# Shaping a minibinder to a sigma-70 factor

A tryptophan sits at the edge of a helical patch on our target, with phenylalanines and a valine beside it and polar side chains scattered beyond. The target is an RNA polymerase sigma-70 factor, possibly just one domain, from an unclassified Bacteroidota bacterium. A prediction model supplies every structure and binding outcome here, and none is measured.

Target: MDNIKDRTDIELCSLLENGRDDAFSEIYDRYWERLYIYVFSRTNSSDLAFEITQDVFVSLWQRRNEVVFHTSLSAYLYSCVRYKIIRHINKSKLREKYYRDFLSYTKPFVDNSNEEQINYNDINKLIELKVSELPKKCQKIFRMSRYNDLSIKEIAQKLNISHKTVENQLTIALKFLRKSLGELMFFLV

Starting 63-residue binder: MSVEEILRKRMKKVRILSKGNIEEVKKAEKELFLLFPKATQGKITKEEFIESTLKVVIEVLKS

Predicted structure:
């Protein structure tokens, strides 16, 4: 008996690309509740949380051959969720302004025929441009946390500094990036 | 109506009938997502997908 629950995310993505519906079902079980809670915490709407989470899984299946080429499965799913939240925000005139700001960051990297598809690499590149404006110590600590998936404890150990110093530097970085990126900040969490 | 459009219609009905109960929606939606890959791959017909997904919605209505 093939125990799909024992497969890594990487293995599941490979099986998904090959059309394995049991891999799709397992990914759903791993991520549905986390994605739902994330959308609910950001929008305070159960209807949006259901709708956006459902849309993400429809898209995951339809674009299953794209997941392998971009990022980790987790990063891909959260990027999809964040993009759909931003699109919802942009349906009002005020929210259209935030969407235009987002499009101005992505226009050089987005094909007009597929404008509703924004992959994690394009968003990550935009974030990287703003990260490069941070002081060098802040940048290093932020990159270790964001790109190397290191905990505060691991960063403190590797850099031989206190946990509090790491926390303070991450706080500085996030404060600057929130100010610089606005709604794109959803892609950092 | 495409397979995707049918799926979205069923999911919306599940949400309404479940009155937003998270566990009931999750359970029914998983059954719909077991059928959706099969329909898109041609392993079941569109008519079979319509019928099977309707049964999922009816089960939610009965609960």
């Amino acid at each position: 008996m093939d125990n799909i629950k024992d497969r890594t995310d990487i293995e599941l993505c490979s099986l998904l690309e090959n059309g394995r519906d049991d891999a799709f079902s397992e990914i759903y079980d791993r991520y549905w509740e986390r994605l739902y809670i994330y959308v609910f915490s950001r929008t305070n709407s159960s209807d949006l949380a259901f709708e956006i989470t459902q849309d993400v899984f429809v898209s995951l299946w339809q674009r299953r051959n794209e997941v392998v080429f971009h990022t980790s499965l987790s990063a891909y799913l959260y990027s999809c969720v964040r993009y759909k939240i931003i699109r919802h925000i942009n349906k009002s005139k005020l929210r259209e302004k935030y969407y235009r700001d987002f499009l101005s960051y992505t226009k050089p990297f987005v094909d007009n025929s597929n404008e509703e598809q924004i992959n994690y690499n394009d968003i990550n590149k935009l974030i990287e441009l703003k990260v490069s404006e941070l002081p060098k110590k802040c940048q290093k600590i932020f990159r270790m946390s964001r790109y190397n998936d290191l905990s505060i404890k691991e960063i403190a150990q590797k850099l031989n500094i206190s946990h509090k110093t790491v926390e303070n530097q991450l706080t500085i970085a996030l404060k600057f990036l929130r100010k610089s990126l606005g709604e794109l900040m959803f892609f950092l969490v | 109506m495409s397979v995707e459009e049918i799926l979205r219609k069923r999911m919306k009905k599940v949400r309404i009938l479940s009155k937003g109960n998270i566990e009931e929606v999750k359970k029914a939606e998983k059954e719909l997502f077991l059928l959706f890959p099969k329909a898109t791959q041609g392993k079941i017909t569109k008519e079979e997908f319509i019928e099977s997904t309707l049964k999922v919605v009816i089960e939610v209505l009965k609960s």

That tryptophan is the target's W61. The binder meets the patch with its first two helices. Each variant is built on the best design so far and compared with it, and substitutions always name binder residues.

## 1. R8S, R15I, E29A and T40P

R8 forms a salt bridge with the target's D55, and R15 lies against F50. R15 and E29 both hydrogen-bond to Q54, E29 also to Y28 and W32, and T40 to W61.

The variant ranks far lower, and the model cannot place it confidently. Lost polar contacts or a proline in helix 2 could be responsible.

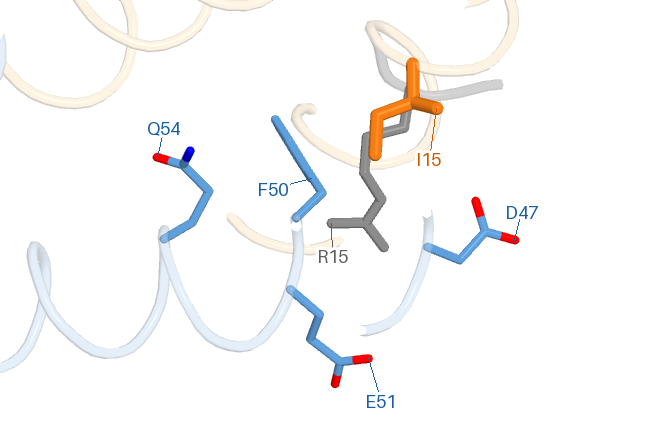
R15I near the target's F50, E51 and Q54, with the old side chain gray, the new one orange and target residues blue. Dashes in these pictures mark polar contacts in a single prediction; the text counts only contacts that most of the models share.

## 2. E4K

E4, in helix 1, touches the target's V58 and hydrogen-bonds to Q62. With lysine there, predicted affinity falls. K4 keeps both partners, so the contacts leave the drop unexplained.

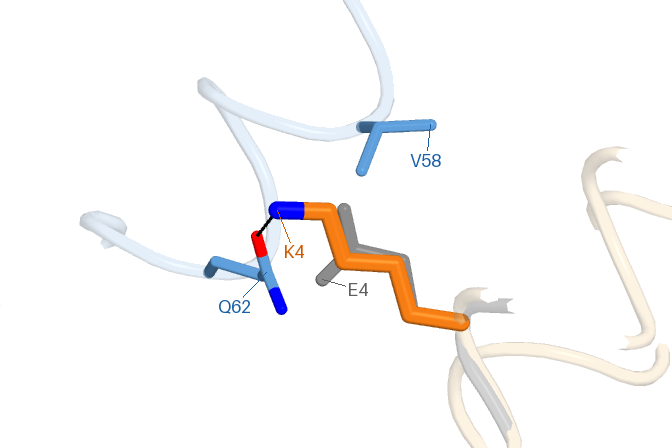
E4K beside the target's V58 and Q62.

## 3. M11H

M11 rests against the target's Q54 from helix 1. Histidine scores far below it and yields no reliable pose. A rigid, polar ring may fit poorly where a flexible, greasy chain lay.

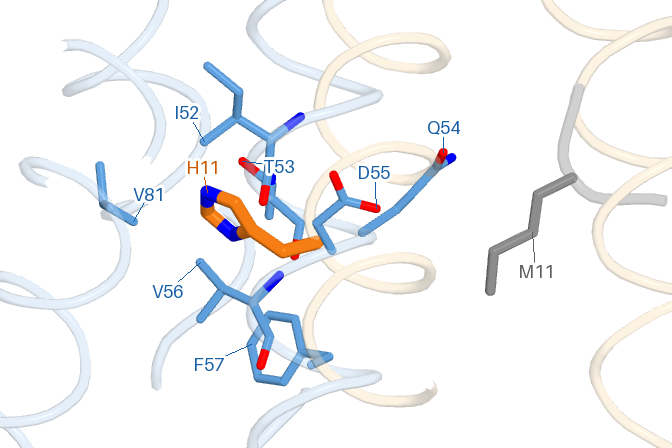
M11H laid onto the earlier design's pose, near the target's Q54, D55 and F57.

## 4. M11I, G20P, K26R and F36M

M11 contacts the target's Q54, and loop residue G20 only grazes F50. In helix 2, K26 lies on W32, and F36 on V58 and W61.

Predicted affinity falls steeply, and the binder's placement becomes uncertain. Proline may strain the loop, though any of these changes could contribute.

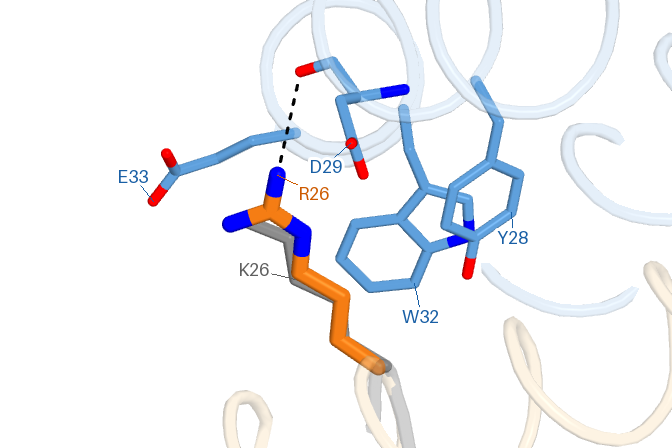
K26R among the target's Y28, D29, W32 and E33.

## 5. R8H, K26V, T40R and Q41M

R8 pairs with the target's D55, and K26 leans on W32. T40 hydrogen-bonds to W61, while Q41 touches that ring and bonds to the backbone of G19.

This set ranks far lower, with no trustworthy pose. Disrupting the hydrogen bonds around W61 is one possible cause.

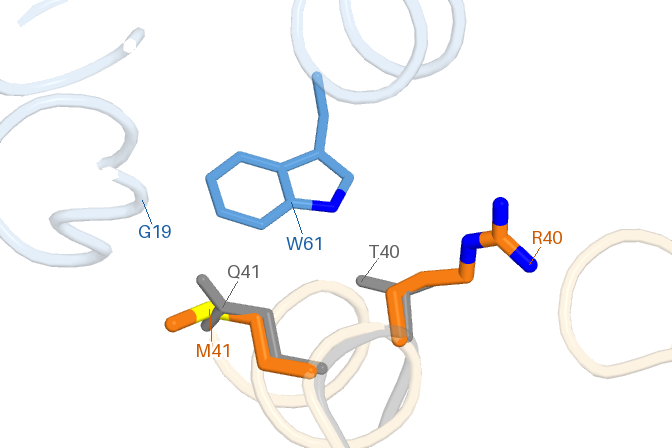
Q41M and T40R laid onto the earlier design's pose, by the target's G19 and W61.

## 6. I22T

I22, early in helix 2, nestles against the target's W32 and Y36. Threonine scores far below isoleucine.

T22 still reaches W32 but loses Y36, and the binder's R15 and E29 each give up a contact with Q54. These aromatic rings probably need a fully nonpolar neighbor.

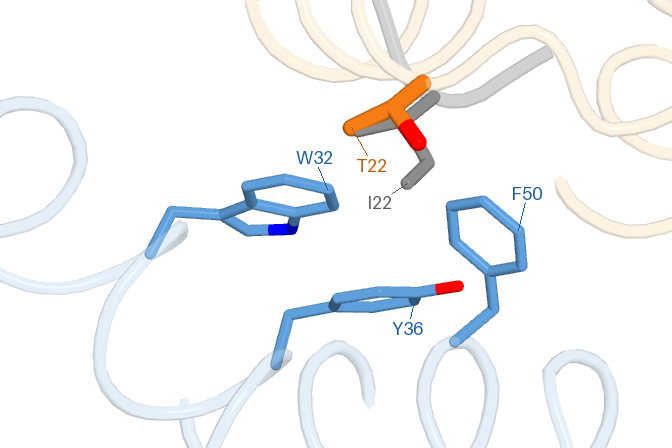
I22T facing the target's W32, Y36 and F50.

## 7. K30N

K30 stretches along the target's Y28 and forms a salt bridge with D29. The substitution sends predicted affinity sharply down.

N30 keeps Y28 but loses D29, and hydrogen bonds from the binder's R15 and E29 to Q54 disappear. Asparagine likely lacks both the reach and the charge this spot needs.

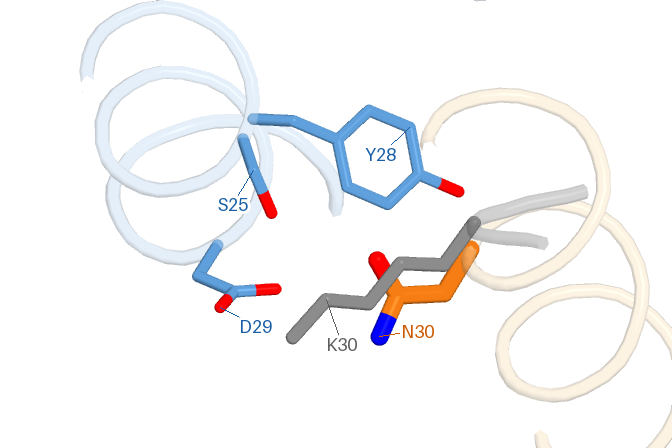
K30N near the target's S25, Y28 and D29.

## 8. M11L

M11 sits against the target's Q54. With leucine in its place, the variant ranks higher and becomes the best design so far.

L11 keeps that contact, while the binder's R8 now touches V58 and R15 settles against E51 and Q54. Leucine is nonpolar, unlike histidine, and suits helices better than isoleucine, so it may seat helix 1 more snugly.

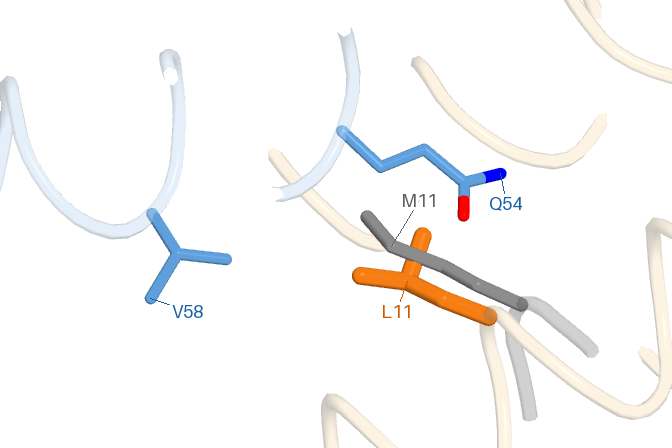
M11L beside the target's Q54 and V58.

## 9. R8I, E29L, F36L and K38F

R8 and K38 form salt bridges with the target's D55 and D21, respectively. E29 hydrogen-bonds to Y28, W32 and Q54, and F36 covers V58, W61 and Q62.

The result scores far below the best design so far and has no dependable pose. Stripping out so many polar partners at once may be too costly.

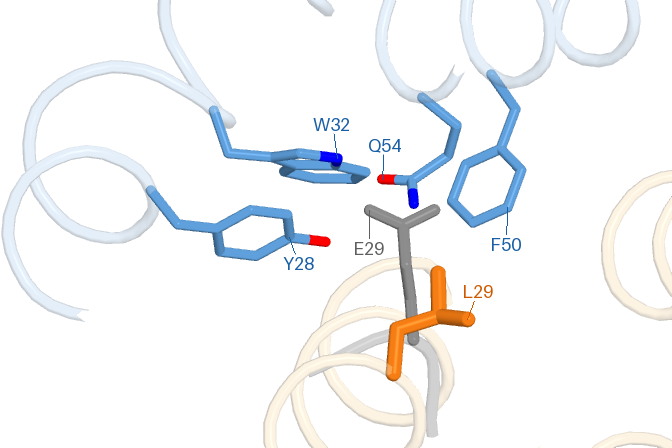
E29L amid the target's Y28, W32, F50 and Q54.

## 10. R15N, G20S, N21Q and E29F

R15 spans the target's F50, E51 and Q54, while G20 and N21 just brush F50. E29 bonds to Y28, W32 and Q54.

Predicted affinity drops heavily, and the model settles on no clear arrangement. The shortened side chain at 15, the altered loop and the new ring cannot be judged separately.

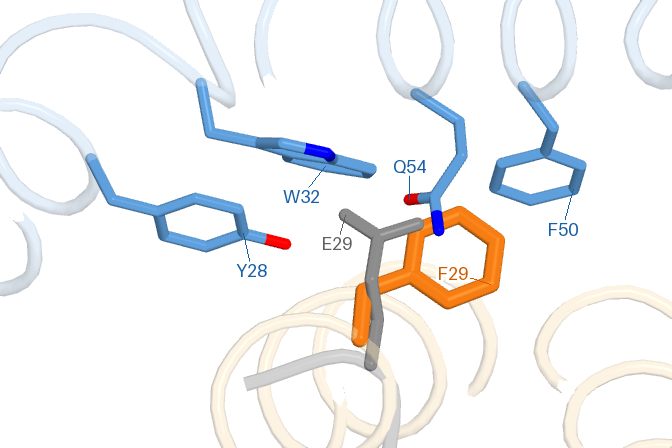
E29F with the target's Y28, W32, F50 and Q54.

## 11. E4K, F33M, F36W and P37I

E4 touches the target's V58 and Q62. F33 lies among F24, Y28, Q54, F57 and V58, F36 meets V58, W61 and Q62, and P37 meets D21, F24 and W61.

Predicted affinity rises, and all four substitutions carry forward. K4 bonds to Q62, M33 contacts F24, Q54 and F57, W36 keeps its predecessor's partners, and I37 lies against F24 and W61. The binder's L34 also gains D21 and S25.

A broader ring or the removal of a helix proline could help, but neither is tested separately. E4K ranked lower alone, so it may be a passenger.

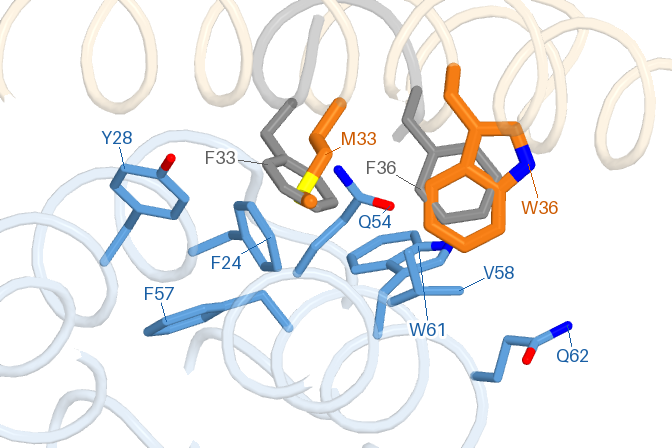
F33M and F36W against the target's F24, F57, V58 and W61.

## 12. K4I, K26L, E29K and M33K

K4 bonds to the target's Q62, and K26 lies along W32 and E33. E29 bonds to Y28, W32 and Q54, and M33 touches F24, Q54 and F57.

The combination ranks far lower and cannot be positioned with confidence. Putting a charge between phenylalanines, as M33K would, is a plausible culprit.

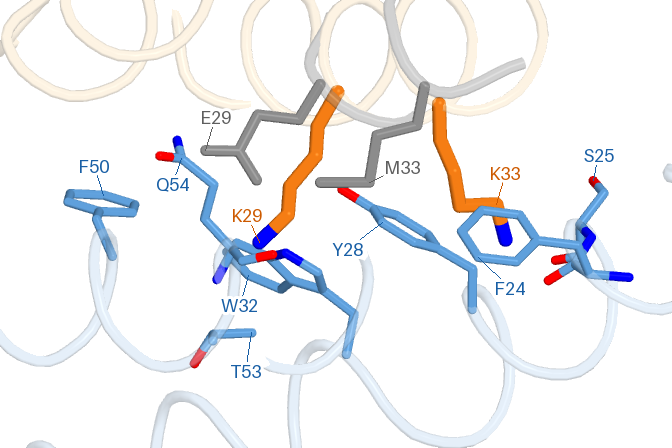
E29K and M33K laid onto the earlier design's pose, near the target's F24, Y28, W32 and Q54.

## 13. K4R

K4 touches and hydrogen-bonds to the target's Q62. Arginine leaves predicted affinity essentially unchanged, so lysine stays. R4 only skims V58 and Q62, suggesting that the bond to Q62 contributes little.

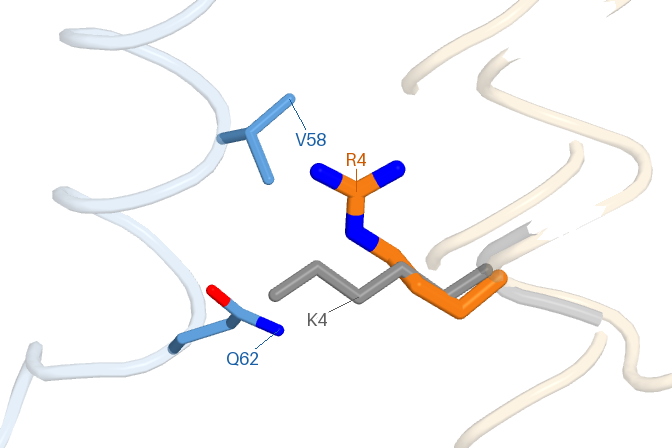
K4R next to the target's V58 and Q62.

## 14. K4Q, G20W, M33N and W36M

K4 bonds to the target's Q62, and G20 grazes F50. M33 meets F24, Q54 and F57, while W36 covers V58, W61 and Q62.

This variant scores far below the best design so far, without a credible pose. A polar residue at 33 and a lost ring at 36 may weaken the hydrophobic contact, though the bulkier loop could also matter.

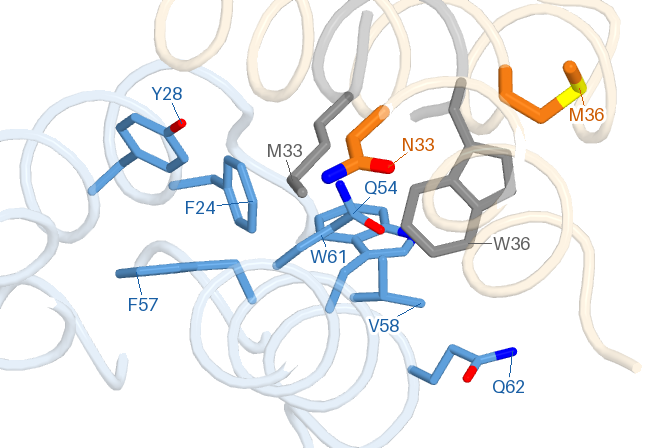
M33N and W36M laid onto the earlier design's pose, facing the target's F24, F57, V58 and W61.

## 15. K4H, R8Y, I22V and E29W

K4 bonds to the target's Q62, and R8 now has no consistent partner. I22 touches W32 and Y36, and E29 bonds to Y28, W32 and Q54.

The variant ranks higher, and all four substitutions are kept. H4 hardly reaches the target, but Y8 lies across Q54, D55 and V58 and hydrogen-bonds to D55. V22 holds W32 and Y36 and adds F50, while W29 rests against W32, F50 and Q54.

The new rings plausibly bury more surface, making up for E29's hydrogen bonds. No single change can claim the gain, and phenylalanine at 29 fared badly in different company.

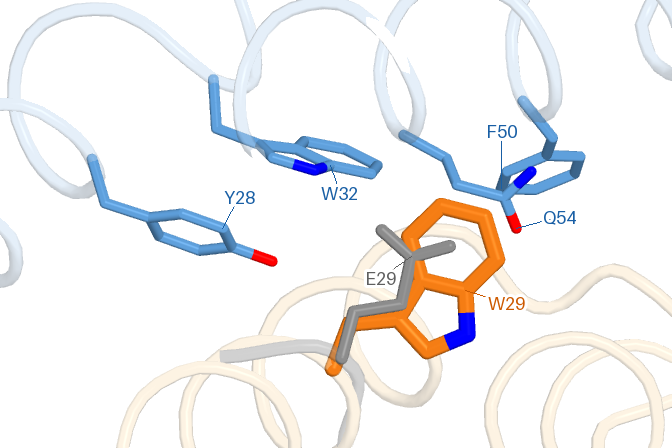
E29W among the target's Y28, W32, F50 and Q54.

## What this target wants

Variant 15 is the best overall, ranking far above the start with a confidently predicted interface.

Final design: MSVHEILYKRLKKVRILSKGNVEEVKKAWKELMLLWIKATQGKITKEEFIESTLKVVIEVLKS

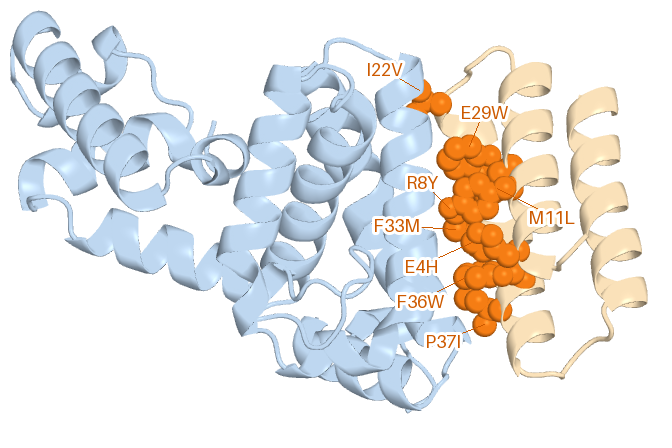
The final complex, with the target pale blue, the binder pale orange and side chains that differ from the start as orange spheres.

The predictions favor a largely hydrophobic face on the binder's helix 2. Position 22 wants a nonpolar side chain against the target's W32 and Y36, and 30 a long, positive one reaching D29. The top design also places tryptophan at 29 between W32 and F50, and M33, W36 and I37 along the patch from F24 to W61, although these arrived in groups. The binder's T40 and Q41 finish that edge with hydrogen bonds.

On helix 1, the predictions favor leucine at 11 against the target's Q54, the only improvement traced to a single substitution. Tyrosine at 8 suits D55 and V58, and R15 stays against F50, while position 4 appears peripheral.

They argue against histidine at 11, threonine at 22 and asparagine at 30. More tentatively, since the evidence comes from combined changes, avoid polar or charged residues at 33, losing the ring at 36, and replacing the loop glycine at 20.